Client: The target is ArsD, the trans-acting repressor of a bacterial arsenical resistance operon. Its sequence is: MTELTVFDPPQCCSTGVCGPSVDPKLSKLAADLDWVKKQGVSVIRYNLSQQPGAFVENATVKDILQRRGEDALPVFLVDGEVMSQGSYPDRQALAAWVGIKAESADTESAGGCGGNDQSPGSGCC

The starting antibody Fv is: VH: QVQLVQSGAEVKKPGASVKVSCKGSGYTFTKYNYHWVRQAPGQRLEWIGEINPKNGNTKYNQKFKGRVTLTVDISASTAYMELSSLRSEDTAVYYCARSTNNRSDYRPIDIWGQGTLVTVSS VL: DVVMTQSPLSLPVTPGEPASISCRSSQSLQLVPGINFLNWYLQKPGQSPQLLIYGASNRASGVPDRFSGSGSGTDFTLKISRVEAEDVGVYYCMQDLDSPRTFGQGTKVEIK

Here is the predicted structure of the unmutated complex.
């Protein structure tokens, strides 16, 4: 069973509303991770300010943080193997890492989603 | 009513093995990792190891490597520590304790069992 | 192994007065600024340890607000603003950043 684990930098939340403004990068990531989860992949997210214990429990992530500090976040792992650090993957990268097909025909980014269906502060738009 | 209840005191000879049980109640057993810590008379607390009941993964203090085995029985909500090749220096009170494995904080050891005295004497 | 050093090792106090216990680690317990893996426990006479403080400064559930923790990196302090008779026992600091987890020697707090 494939498991995608995400270790996020400190923020007000990883999948919900984070106050009055929305970082489009974080909104897109949340939507892409929700899409990956809907494909039957186990997706787990930890936030450094809310779940610091998870960052120490994972020896690889702990070592990365001790070397690079918070600039190493986000860190993405698939089945315990580091796939990226310090950057935000697109849907194609996520799909490749977990071994699923990322066809763009049904993404919310197709023309219609660029309009009124994008919800600020939510990765589930 | 959250509690960890350990098996009773043991007296063993050098070279023997001991297996201590730790039954959790009042909570969901699999949401926690189980730790073992001992305290010899007049000595500081000494961490032995940890087990995650969800996947069976263990971490051991290298001081005990090769002599300690941690196991769980999920259906009985019980963690076990087995220590082999006992020496007189292993005489101590052995505690089990828990830490959350999926909560939103530092995951500290929070609840301890009552302790089990293991005496090793010839 | 990370060596944890407490001072004082014995702390006689008068009820109602403050107490302060120091803990120093041989390596930094800081993961990133503001996040330190240092816990405090109290072992009352004849009892198992109980958690007081985790993450250097967070009170565990049910712990009175007269207990507070502070510090970062290698230097940490537990304070009791007004000691009560029920606070007697041995106080331990513990690090849980590195394996093996390690404890301080303990500080025996007793009523004078």

Where does it sit on the target?

Consultant: On a mostly helical patch that includes Pro52, Gly53, Val56, Glu57 and Lys62, with Leu48 in an adjoining loop. Binder residues carry H: or L: for the heavy or light chain, target residues have no prefix, and numbering is sequential along each chain. Nothing here is measured; all structures and effects on binding are a model's predictions.

Client: Each round is compared with the best design so far, the template. What does H:R103D do to the starting one?

Consultant: It is predicted to improve binding, and the variant becomes the template. Arginine and aspartate at this CDR-H3 position both only graze Gln51. The charge reversal may matter, but the contacts don't explain the gain.

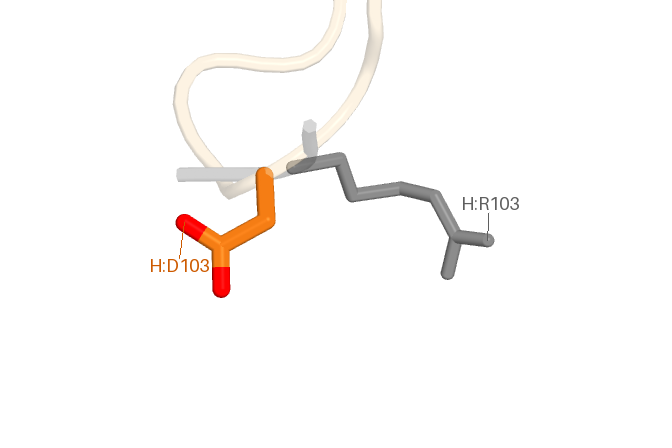
H:R103D, with the old side chain gray and the new one orange; target residues, blue in close-ups, are too distant to appear. Here and below, any dashes link polar atoms that lie close in one sampled model; the discussion ignores those that don't recur across predictions.

Client: What about H:E50N in CDR-H2?

Consultant: It is predicted to be neutral, so the template stays. H:Glu50 lies near the similarly charged Glu57, whereas asparagine has no stable target contact. Any repulsion relieved is apparently minor.

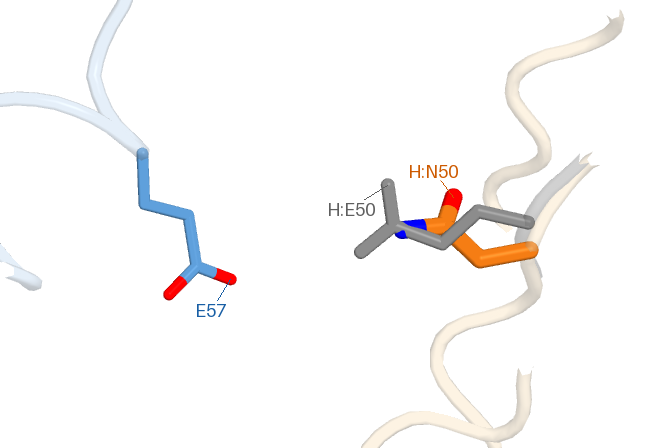
H:E50N beside target Glu57.

Client: And H:S104H in CDR-H3?

Consultant: The modelled interface is about as good as before, and serine stays. It brushes Gln50 and Gln51, while histidine brushes only Gln51, so the larger side chain adds no real packing.

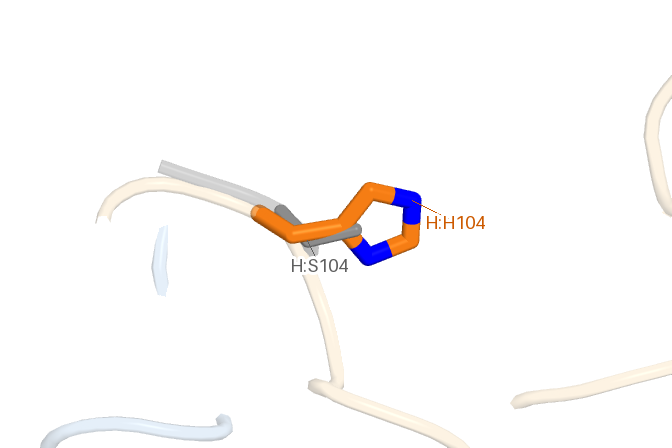
H:S104H, with no target residue near enough to draw.

Client: Next door, how does H:D105L fare?

Consultant: It is predicted to be strongly deleterious and is dropped. Leucine keeps aspartate's backbone-to-backbone hydrogen bond with Gly53 and adds packing against Gln50 and Pro52, so the contacts alone don't account for the loss. A bulky hydrophobic group may suit this partly polar spot poorly.

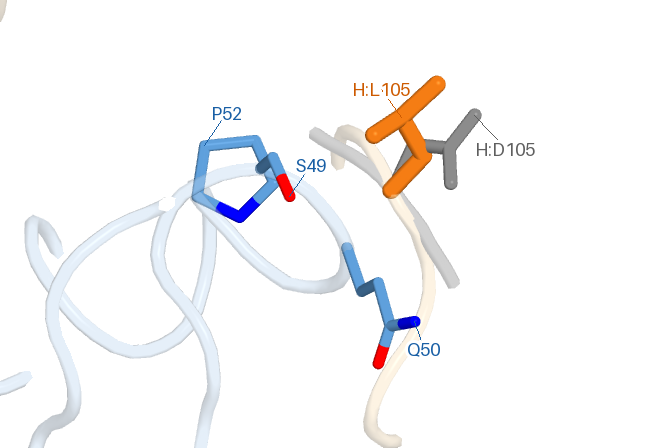
H:D105L with target Ser49, Gln50 and Pro52.

Client: What happens with L:P33G in CDR-L1?

Consultant: The modelled interface deteriorates, so proline stays. Its glancing contact with Glu70 disappears, and although L:Val32 now meets Gly69, L:Leu31 loses Val56. Flexible glycine may loosen a loop shape that proline supports.

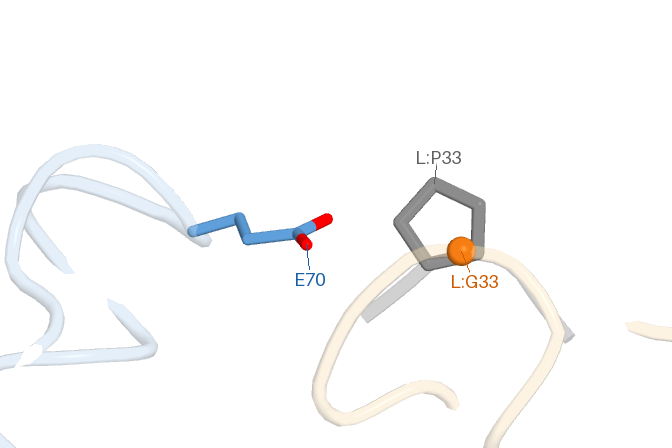
L:P33G near target Glu70.

Client: And L:V32L, in the same loop?

Consultant: That edit is predicted to impair binding and is not kept. Valine rests against Leu48 and Glu70. Leucine retains both and reaches Gly69, but L:Leu31 again loses Val56. The longer side chain perhaps nudges the loop out of its preferred fit.

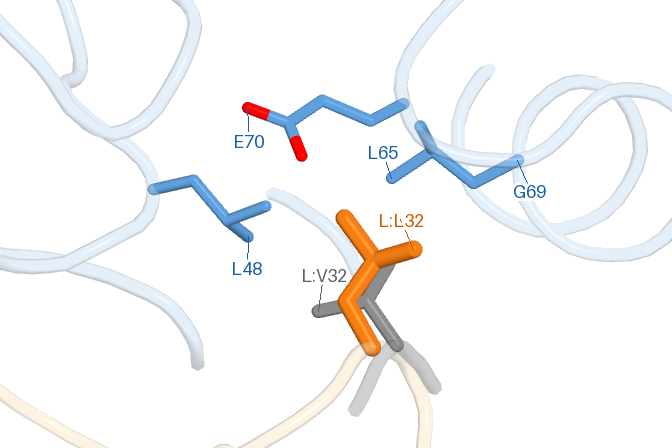
L:V32L among target Leu48, Leu65, Gly69 and Glu70.

Client: Back in CDR-H3, what does H:R107A do?

Consultant: Predicted binding is essentially unchanged, and the template keeps arginine. Alanine gives up the packing against Gly53 and Ala54, which suggests that those arginine contacts contribute little in this template.

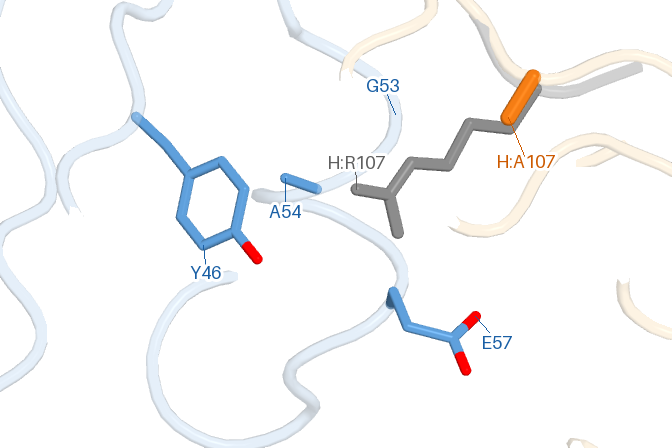
H:R107A with target Tyr46, Gly53, Ala54 and Glu57.

Client: How about L:L97F in CDR-L3?

Consultant: It is predicted to be beneficial and joins H:R103D in the template. Like leucine, phenylalanine touches Val56 and makes a backbone hydrogen bond to Lys62, but it also packs against Lys62 and Gln66. The broad ring plausibly covers more of this helical surface, including the nonpolar stems of those polar side chains.

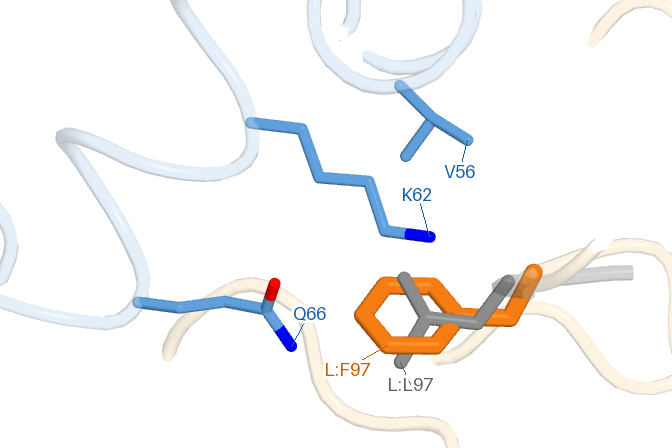
L:L97F with target Val56, Lys62 and Gln66.

Client: What of L:N58K in CDR-L2?

Consultant: The prediction is neutral, so asparagine remains. Neither residue makes a lasting contact with the target, leaving the added charge without an evident partner.

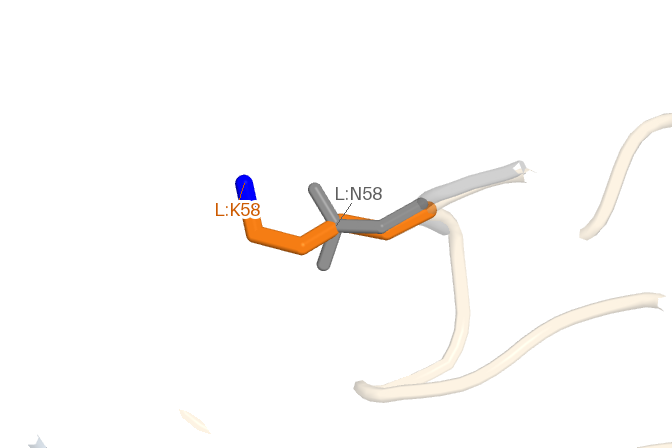
L:N58K, with no target residue within drawing range.

Client: And H:Y106V in CDR-H3?

Consultant: It is predicted to be deleterious, and tyrosine stays. Tyrosine lies against Pro52, whereas valine only skims Gly53. H:Asp105 also loses its backbone hydrogen bond to Gly53, and H:Arg107 comes away from Gly53 and Ala54. Aromatic rings pair well with proline, and this pairing probably holds the neighbouring loop residues in place.

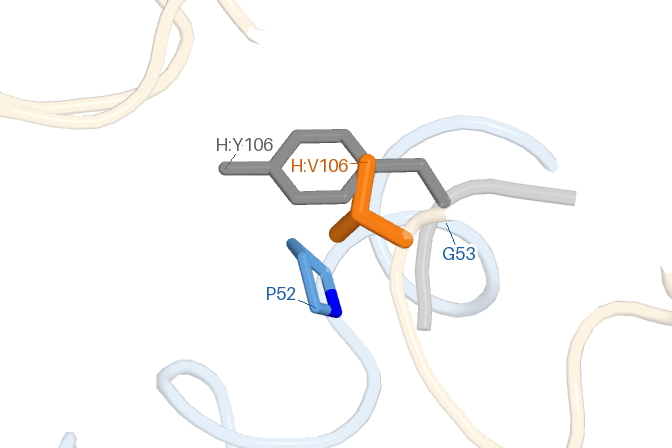
H:Y106V with target Pro52 and Gly53.

Client: What does H:N102P do in that loop?

Consultant: The modelled interface improves, and the edit is carried forward. Asparagine has no consistent target contact, while proline sits against Gly53. H:Arg107 trades Gly53 and Ala54 for a salt bridge with Glu57, and L:Leu31 shifts from Val56 to Lys62. Proline may restrain the loop while fitting closely where glycine leaves room, though its own contact can't be separated from these rearrangements.

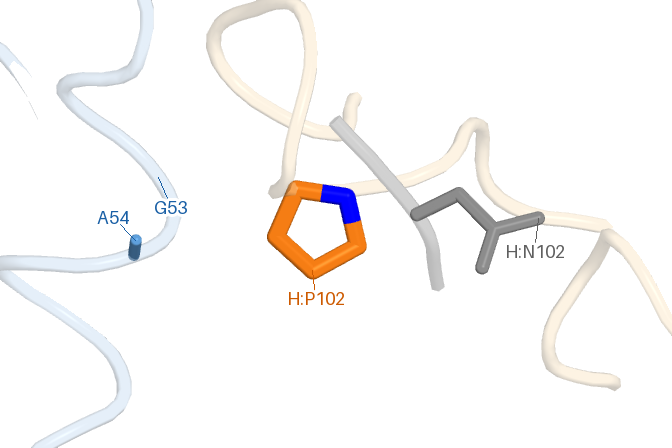
H:N102P with target Gly53 and Ala54, the old binder laid onto the new pose.

Client: How does L:D98E in CDR-L3 compare?

Consultant: It is predicted to be neutral, so aspartate stays. Both acids form a salt bridge with Lys62, whose flexible side chain presumably accommodates either length.

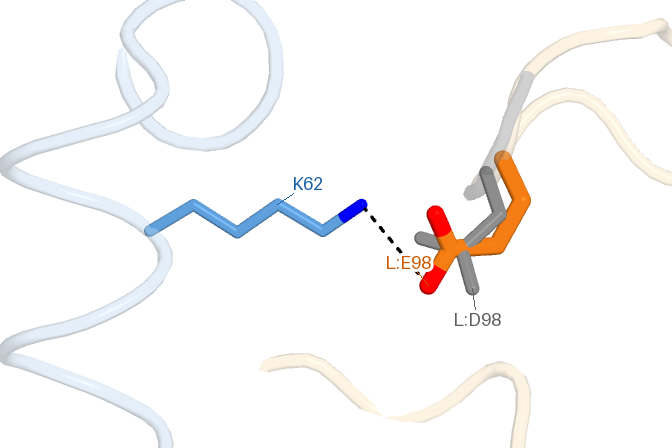
L:D98E beside target Lys62.

Client: And H:P102S, back in CDR-H3?

Consultant: Serine is predicted to impair binding, so the template keeps proline. This position loses its contact with Gly53, H:Arg107 returns from Glu57 to Gly53 and Ala54, and L:Leu31 regains Val56. The template's salt bridge from H:Lys59 to Glu57 and its packing of H:Asp103 against Tyr46 also go. With both serine and asparagine trailing proline, the rigid ring looks like the useful feature.

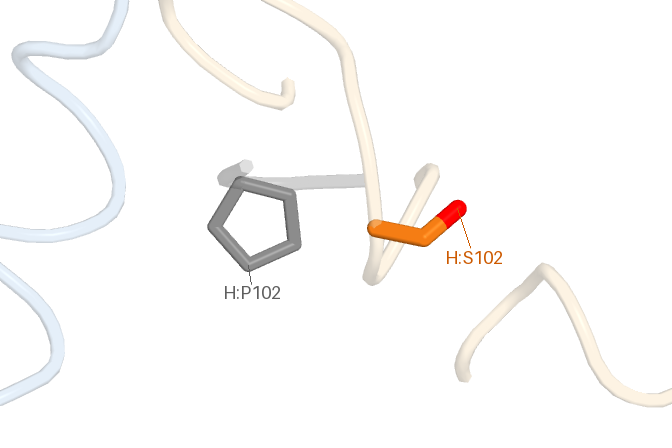
H:P102S, the old binder laid onto the new pose, with no target residue close enough to show.

Client: What about H:D105S?

Consultant: The modelled interface holds about level, and aspartate stays. Serine preserves the backbone hydrogen bond with Gly53, though L:Arg101 loses a salt bridge with Glu57. Set beside leucine's result, this suggests that the position needs a small or polar residue, with the charge optional.

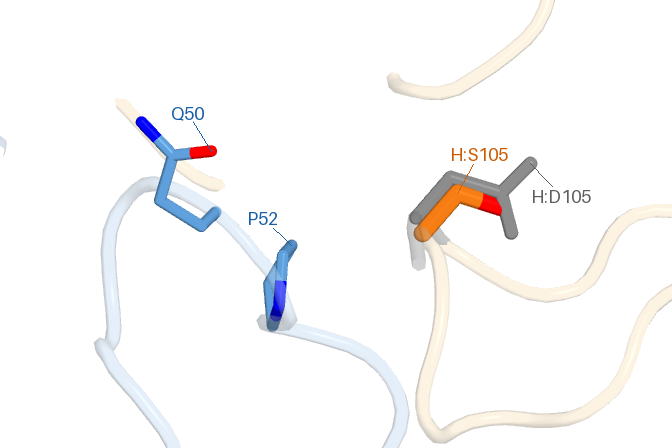
H:D105S with target Gln50 and Pro52.

Client: Which variant ranks highest overall?

Consultant: The one carrying H:N102P/H:R103D/L:L97F, which is predicted to improve binding greatly over the start and has a confidently modelled interface. Its sequence is: VH: QVQLVQSGAEVKKPGASVKVSCKGSGYTFTKYNYHWVRQAPGQRLEWIGEINPKNGNTKYNQKFKGRVTLTVDISASTAYMELSSLRSEDTAVYYCARSTNPDSDYRPIDIWGQGTLVTVSS VL: DVVMTQSPLSLPVTPGEPASISCRSSQSLQLVPGINFLNWYLQKPGQSPQLLIYGASNRASGVPDRFSGSGSGTDFTLKISRVEAEDVGVYYCMQDFDSPRTFGQGTKVEIK

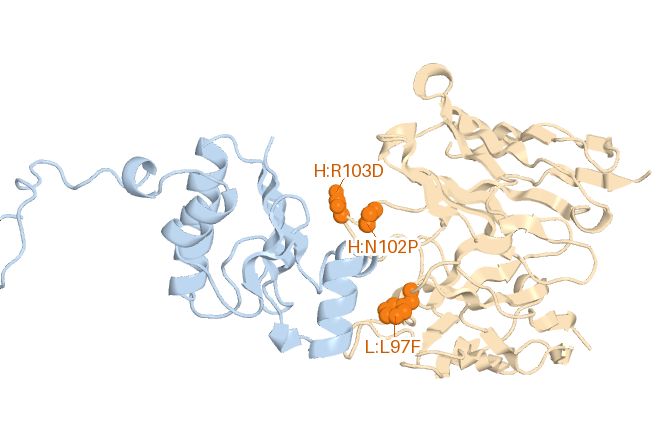
The whole final complex, target pale blue and binder pale orange, with side chains that differ from the start as orange spheres.

Client: So what does this target want from a binder?

Consultant: The predictions favor rings against the helical patch: H:Tyr106 on Pro52, H:Pro102 on Gly53, and L:Phe97 across Val56, Lys62 and Gln66. L:Leu31, L:Ile35 and L:Phe37 add hydrophobic packing, although no edit tests them.

Around that core, the model pairs Glu57 with H:Lys59, H:Arg107 and L:Arg101, and Lys62 with either acid at L:98. It prefers aspartate to arginine at H:103, and a small polar residue at H:105, where the backbone makes the hydrogen bond.

The predictions argue most strongly against leucine at H:105. They also disfavor shrinking H:Tyr106, lengthening L:Val32, or replacing H:Pro102 or L:Pro33 with something more flexible. Extra contacts appear to help only when the surrounding loop can accommodate them.